The binding site on the head-tail adaptor protein is largely oily, rich in phenylalanines and alanines, but it also holds polar and charged groups. A binder has to cover the hydrocarbon closely while giving those groups either a partner or access to water.

The target sequence: MSFDFPQAFADIATAFSAAGLGAFHDAEARWPGTPVMDDGGSIVTPGTPVVKTCQVQVDQATEAMRASEGFADGDMRMLVLAATLDGALDTAATIEVLAGPHQGTWMVAAVSRDPCGVYFECRGRRR

The starting minibinder, 65 residues long: SKEKFKELEKELEELAKVAKNSKNKNEPVREIFLKLVKLAAEMDDDEAIDEMYDIAEKMIELLKQ

Modelled complex:
Amino acid sequence: MSFDFPQAFADIATAFSAAGLGAFHDAEARWPGTPVMDDGGSIVTPGTPVVKTCQVQVDQATEAMRASEGFADGDMRMLVLAATLDGALDTAATIEVLAGPHQGTWMVAAVSRDPCGVYFECRGRRR
Amino acid sequence: SKEKFKELEKELEELAKVAKNSKNKNEPVREIFLKLVKLAAEMDDDEAIDEMYDIAEKMIELLKQ
């Protein structure tokens, strides 16, 4: 028997936010478009970026992240609520955090997902 | 199974009582959320959702005091 855990936890996060206790903030996941080039490499048709809204929590990197190859000082743990994002997060995206102490543009270096599918966990790096 | 939720509820209740006077409640709220997700993953039981909502509501009430 399956239940929509991603949606249930998105509802819980909303209840915390409504009480002024929110740990998740408005954000946008952004993917670049693919431009069309001529034989000389000039852009004929610009790519169309894809932008999707989501909810994100930014936290300190885990010990595992700090031990990972390519980790840089300032990399942060980012949790994106799966039910709030249309589709999947991948490393081609940037995340624009729209409010809170971590407002700004973050590059996505690695992505994993919890066993229940509640959130995407990623290593973010400020651009 | 319900016994695990009652044990978690007691743990989180103590966390909330310690944190309710804190200026920054972001860490306790994060911990509550992640612990609930972890237990849900272990249970994989749709009846567990009602317990998680009840626990979350109680934690919100305790943190607001």
């Amino acid at each position: 028997m399956s239940f929509d855990f991603p949606q249930a936890f998105a509802d819980i996060a909303t209840a915390f936010s409504a009480a002024g206790l929110g740990a998740f903030h408005d954000a946008e996941a952004r993917w670049p478009g693919t431009p069309v080039m001529d034989d000389g490499g000039s852009i004929v048709t610009p790519g169309t970026p894809v932008v999707k809204t989501c909810q994100v929590q930014v936290d300190q990197a885990t010990e595992a992240m700090r031990a990972s190859e390519g980790f840089a000082d300032g990399d942060m743990r980012m949790l994106v609520l799966a039910a709030t994002l249309d589709g999947a997060l991948d490393t081609a995206a940037t995340i624009e955090v729209l409010a809170g102490p971590h407002q700004g543009t973050w590059m996505v270096a690695a992505v994993s997902r919890d066993p229940c599918g509640v959130y995407f966990e990623c290593r973010g790096r400020r651009r | 199974s319900k016994e695990k939720f009652k044990e978690l509820e007691k743990e989180l209740e103590e966390l909330a009582k310690v944190a309710k006077n804190s200026k920054n409640k972001n860490e306790p709220v994060r911990e509550i959320f992640l612990k609930l997700v972890k237990l849900a993953a272990e249970m994989d039981d749709d009846e567990a959702i009602d317990e998680m909502y009840d626990i979350a509501e109680k934690m919100i009430e305790l943190l607001k005091q």

All structures and outcomes here are computed predictions, not laboratory measurements. Binder helices 2 and 3 lie against the target helix bearing F5, F9, I12 and F16, and helix 2 also reaches target Q57 and D59. Mutations are always in the binder, and each mutant is built on and compared with the best design so far.

## I49E/Y53S/L63I

In helix 3, I49 contacts target F3, F5 and A8, Y53 covers target A8 and I12, and L63 meets target L21. Predicted binding is sharply reduced, and no reliable pose emerges. Placing a charge among phenylalanines is a plausible cause, though the mutations cannot be separated.

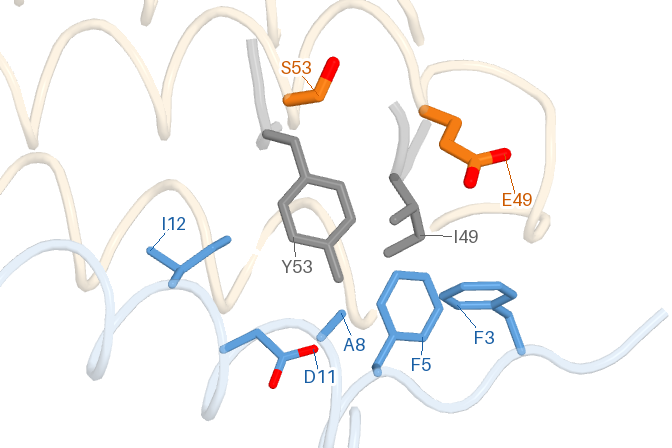
I49E and Y53S overlaid on the earlier pose near target F3, F5, A8 and I12, with old side chains gray, new ones orange and target residues blue. Only one of the repeated predictions is pictured each time, with dashes for its possible hydrogen bonds; some don't hold up in repeat predictions, and the text doesn't count them.

## N26S/R30T

In helix 2, N26 grazes target G22, while R30 lies against target Q57 and forms a salt bridge with D59. Predicted affinity rises greatly, and both mutations are kept. T30 hydrogen-bonds to target Q57, S26 brushes target A23 and Q57, and binder V29 gains target A23. Shorter side chains may let the helix settle better, outweighing the lost salt bridge, although binder E27 now sits near the like-charged target D59.

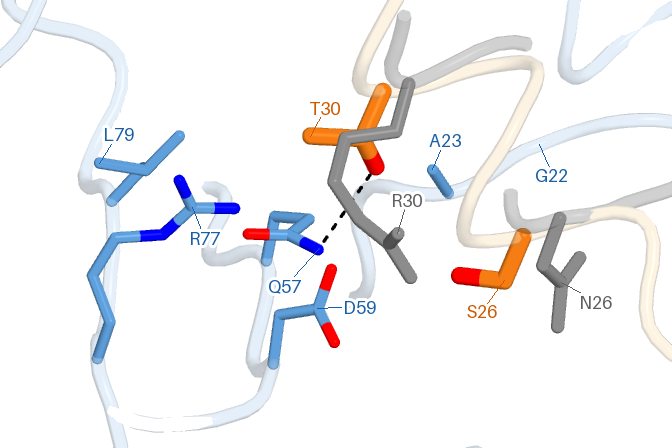
R30T and N26S with target G22, A23, Q57 and D59.

## L36I/D45N

L36 in helix 2 rests on target F9, and loop residue D45 has no stable partner. This pair is expected to hurt badly. I36 still meets F9, N45 reaches target F3, and binder Y53 hydrogen-bonds to target D11, so the contacts do not explain the loss.

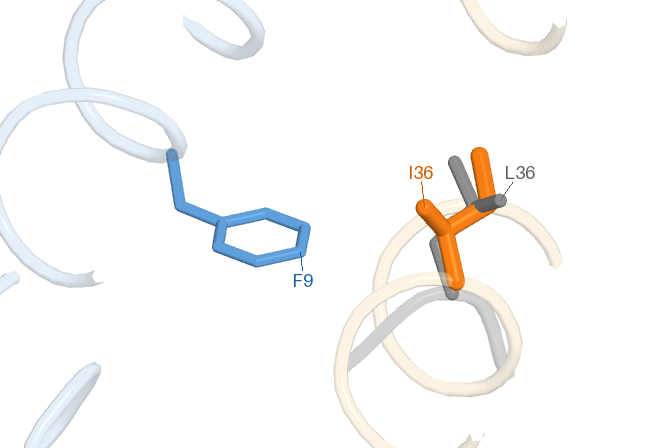
L36I beside target F9.

## A41V/D46I

A41 in helix 2 skims target C116, and D46 in helix 3 skims target F3. Predicted binding is essentially unchanged, and neither mutation is kept. V41 fits against target P115 and C116, and I46 against F3, but extra hydrocarbon on these loops seems to add little.

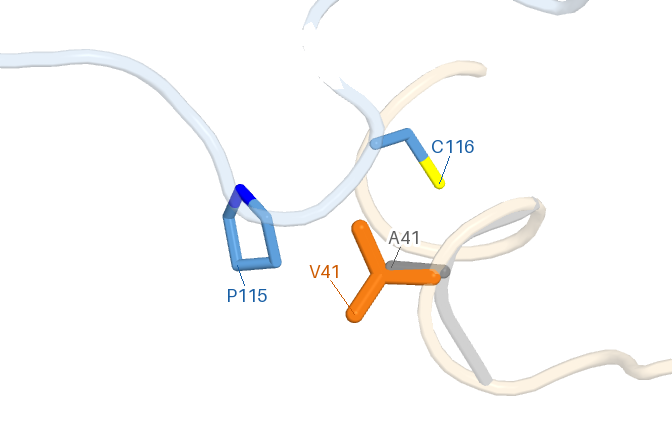
A41V with target P115 and C116.

## A40L/D44A

A40 in helix 2 nestles against target F5 and F9, while loop residue D44 makes no lasting contact. Predicted affinity falls steeply. L40 touches the same rings, but binder I49 loses F5, suggesting that leucine's bulk props the surfaces apart. A44 remains unengaged.

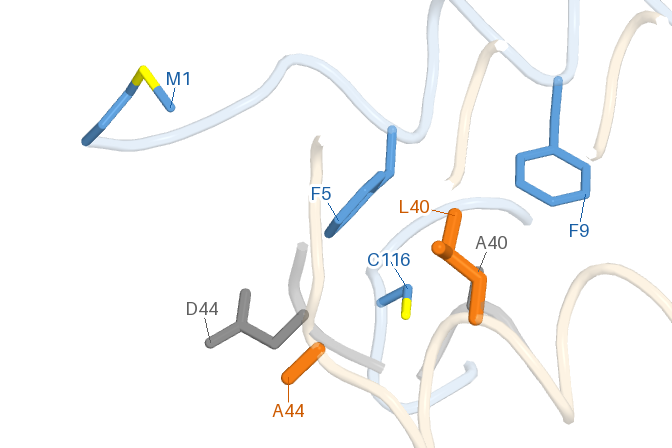
A40L and D44A with target M1, F5, F9 and C116.

## L36R/Y53L

L36 leans on target F9, and Y53 on target A8 and I12. Predicted binding is greatly reduced, with no dependable model of the complex. The likeliest cost is stripping water from a charged arginine in a nonpolar spot, though Y53L may contribute.

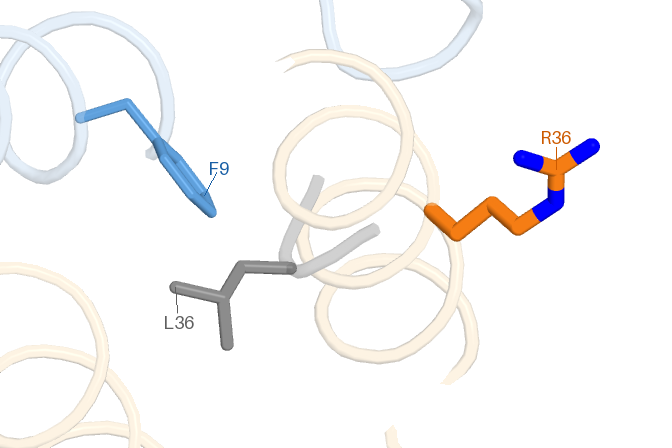
L36R overlaid on the earlier pose beside target F9.

## E27K/M52V

E27 in helix 2 lies near target D59, and M52 in helix 3 contacts target F5 and F9. Predicted binding is improved, and both mutations carry forward. K27 only grazes D59, while V52 retains F9. Relief of charge repulsion could help, as could a more compact side chain at position 52.

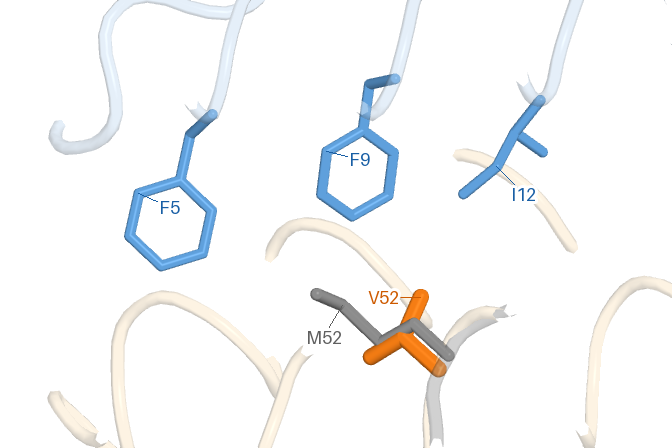
M52V with target F5, F9 and I12.

## D45S/D46E/Y53T

D45 has no regular contact, D46 brushes target F3, and Y53 covers target A8 and I12. Predicted affinity rises, and all three are kept. S45 skims target F3 and F5, E46 lies against target M1 and F3, and T53 just reaches I12. Binder A41 and A48 gain target C116 and F5, respectively, so removing the tyrosine may permit closer seating elsewhere.

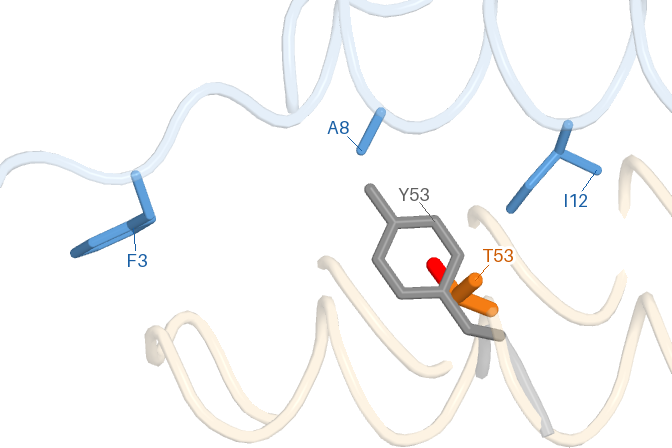
Y53T with target F3, A8 and I12.

## S26I/V29I/A40W

Along helix 2, S26 grazes target A23, V29 meets target F16 and A23, and A40 faces target F5 and F9. Predicted binding is strongly reduced. I26 takes over A23, I29 keeps F16, and W40 adds target C116, but the binder shifts: its K25 loses target L21, and its F33 loses target F24 and L81. Tryptophan probably needs more room than exists here.

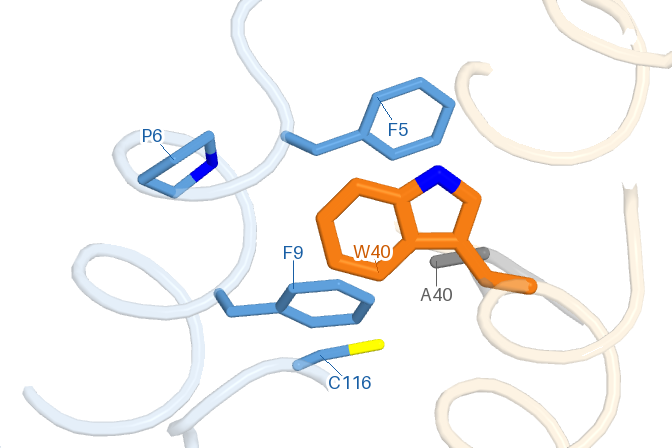
A40W with target F5, P6, F9 and C116.

## A40S/I60A

A40 abuts target F5 and F9, and I60 in helix 3 spans target A15 and F16. The combination is expected to hurt considerably. S40 keeps both rings, but A60 loses A15, and binder A41 and I49 lose target C116 and F3, respectively. A hydroxyl in oily surroundings, thinner coverage at position 60, or both may be responsible.

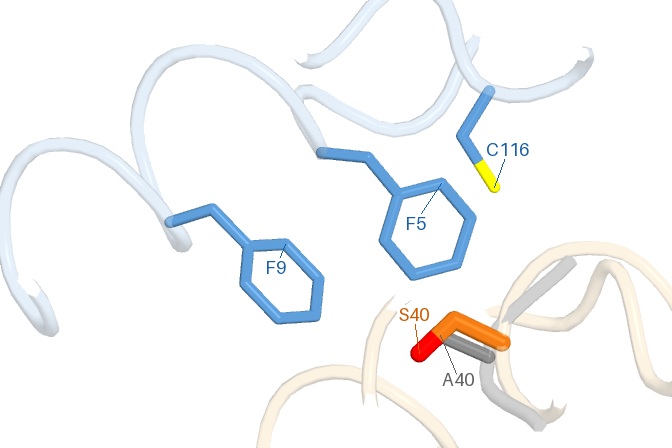
A40S with target F5, F9 and C116.

## A40H/M59L

A40 sits against target F5 and F9, while M59 in helix 3 lightly touches target F16. Predicted affinity falls sharply, and the binder cannot be placed with confidence. Histidine is both larger and more polar than alanine, making it the stronger suspect.

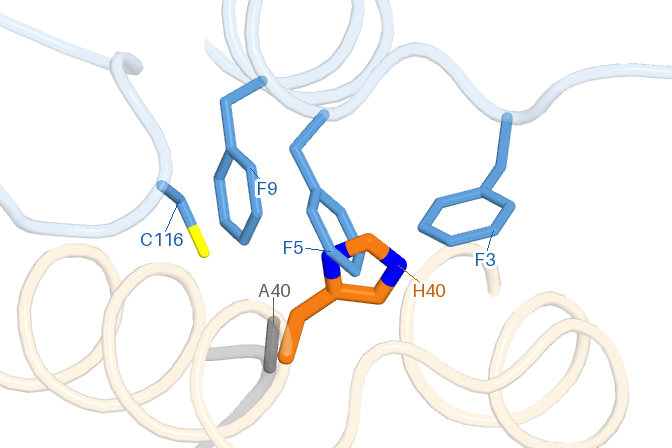
A40H overlaid on the earlier pose near target F3, F5, F9 and C116.

## K27E/D44Q

K27 makes glancing contact with target D59, as D44 does with target F3 and F5. Predicted binding is about the same, so the mutant is set aside. The new residues keep those light contacts, and Q44 also brushes target C116. Unless Q44 compensates, the charge at position 27 matters little, hinting that M52V drove the earlier gain.

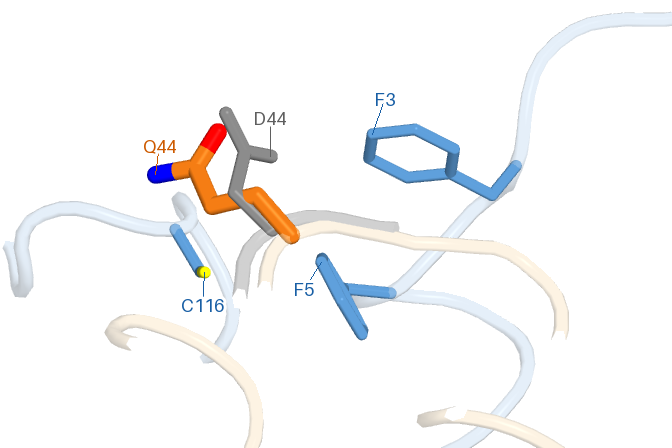
D44Q with target F3, F5 and C116.

## V29A/S45W

V29 bridges target F16 and A23, and S45 skims target F3 and F5. Predicted binding is markedly reduced. W45 settles on F5, but A29 loses A23, binder E46 loses F3, and binder T30 no longer hydrogen-bonds to target Q57. These losses apparently outweigh the gains, which include a salt bridge from binder K27 to target D59.

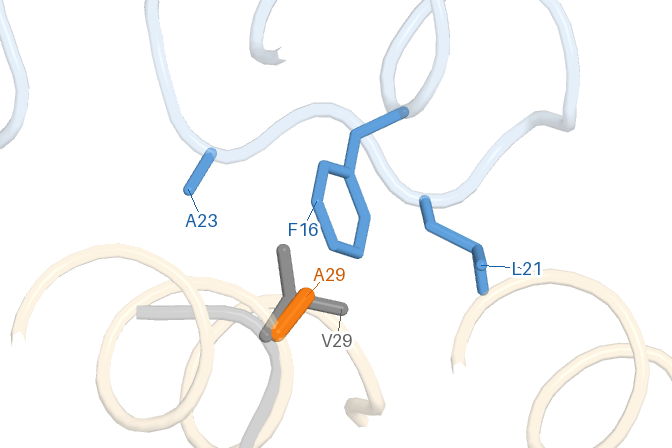
V29A with target F16, L21 and A23.

## L36A/T53I

L36 covers target F9, and T53 only just meets target I12. Predicted affinity falls a long way, leaving no trustworthy pose. Alanine may leave a gap over F9, consistent with the poor showing of the other mutants that replace this leucine.

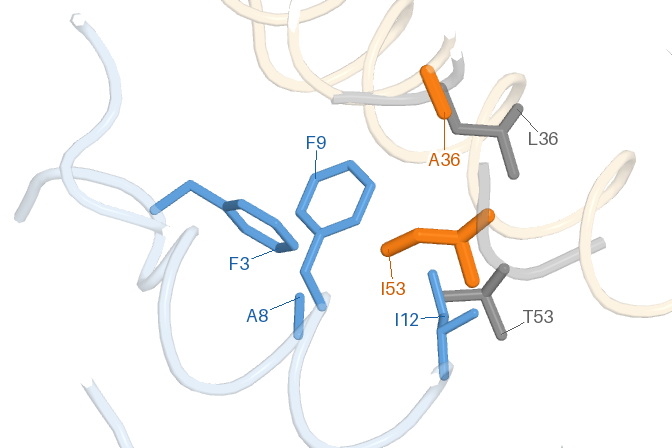
T53I and L36A with target F3, A8, F9 and I12.

## K25F/V37E

In helix 2, K25 lies along target L21, and V37 contacts target F9 and V118. These mutations are expected to hurt severely. The binder adopts a different pose, with F25 on target F5 and V118, and E37 without a stable partner. The cost of burying a carboxylate plausibly drives the rearrangement.

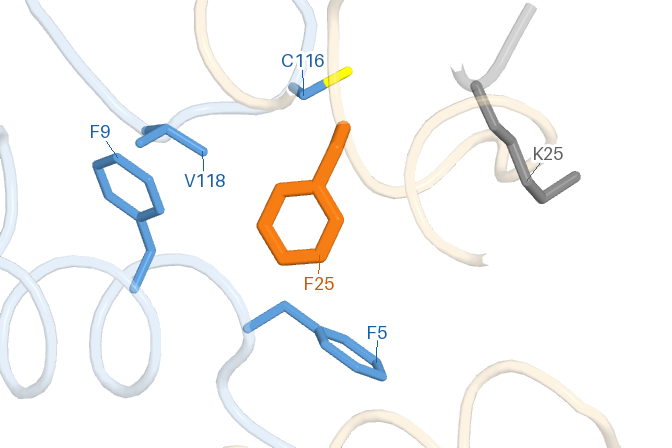
K25F with target F5, F9 and V118, the old binder overlaid on the new pose.

## E46M/A56M

In helix 3, E46 touches target M1 and F3, and A56 faces target I12. Predicted binding is heavily reduced. M46 keeps only F3, while M56 spreads across target I12, A15 and F16. Methionine may crowd the closely apposed helices, so touching more residues need not mean fitting better.

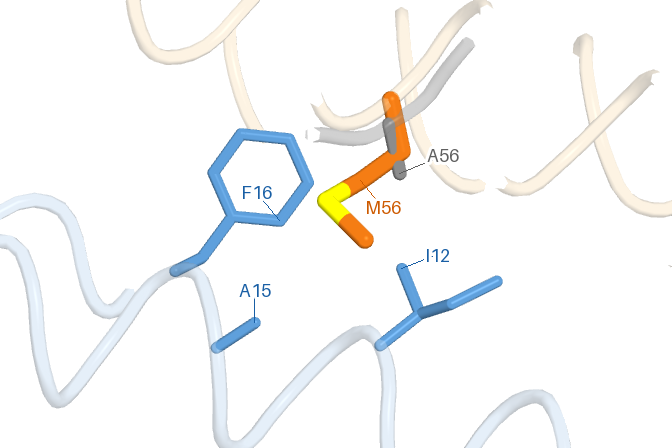
A56M with target I12, A15 and F16.

## A40P/I49Y

A40 meets target F5 and F9, and I49 meets target F3, F5 and A8. Predicted affinity falls substantially. P40 leaves both rings for target C116, and Y49 loses A8. Proline lacks the backbone NH used in helical hydrogen bonding and may distort helix 2, while tyrosine may fit poorly near A8.

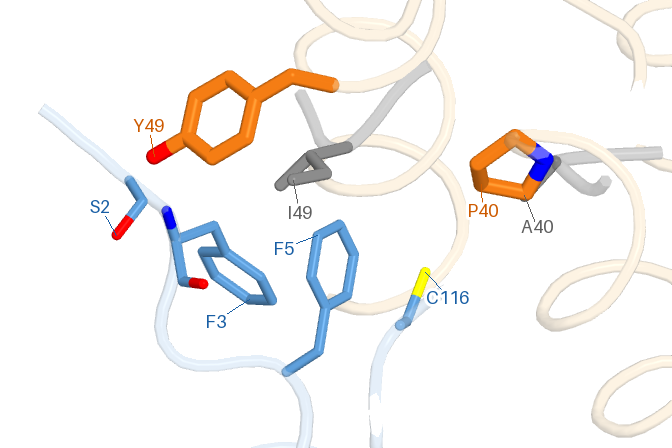
I49Y and A40P with target F3, F5 and C116, the old binder overlaid on the new pose.

## E46V/V52L

E46 contacts target M1 and F3, and V52 rests on target F9. Predicted binding is effectively unchanged, and the pair is not kept. V46 retains F3, L52 brushes target F9 and I12, and binder A41 and A48 lose target C116 and F5. Both mutated positions appear to allow some variation.

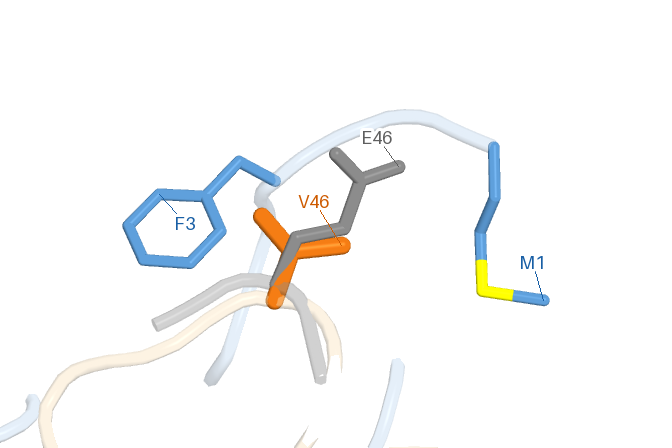
E46V with target M1 and F3.

## What the predictions favor

The best design overall carries N26S/E27K/R30T/D45S/D46E/M52V/Y53T. Its predicted binding is greatly improved over the start, and its interface is modelled with confidence.

Its sequence: SKEKFKELEKELEELAKVAKNSKNKSKPVTEIFLKLVKLAAEMDSEEAIDEVTDIAEKMIELLKQ

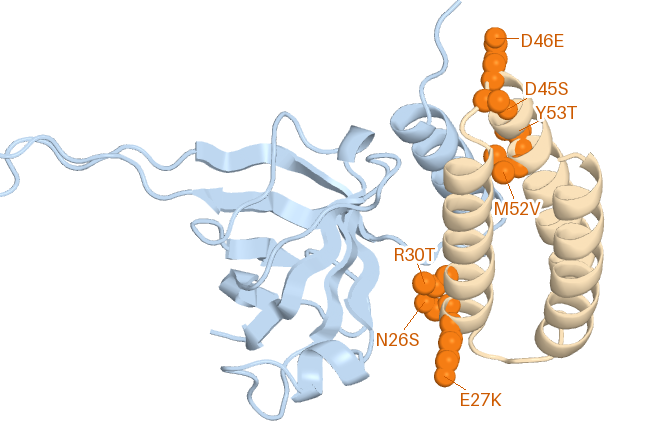
The final complex, with the target pale blue, the binder pale orange and side chains that differ from the start as orange spheres.

The predictions favor preserving a nonpolar core. Binder F33, L36, V37, A40 and V52 surround target F9, binder I49 covers target F3, F5 and A8, and binder V29 and I60 flank target F16. Leucine appears preferred at position 36, and alanine at 40 and probably 56, although every mutant combines changes, so these assignments are inferences.

Around that core, the favored binder has compact polar residues at 26, 30, 45 and 53, with T30 hydrogen-bonding to target Q57. Positions 27 and 46 seem permissive, and a salt bridge to target D59 looks dispensable. The predictions argue against charges at binder positions 36, 37 and 49, against bulk, polarity or proline at 40, and against trimming V29, L36 or I60 to alanine.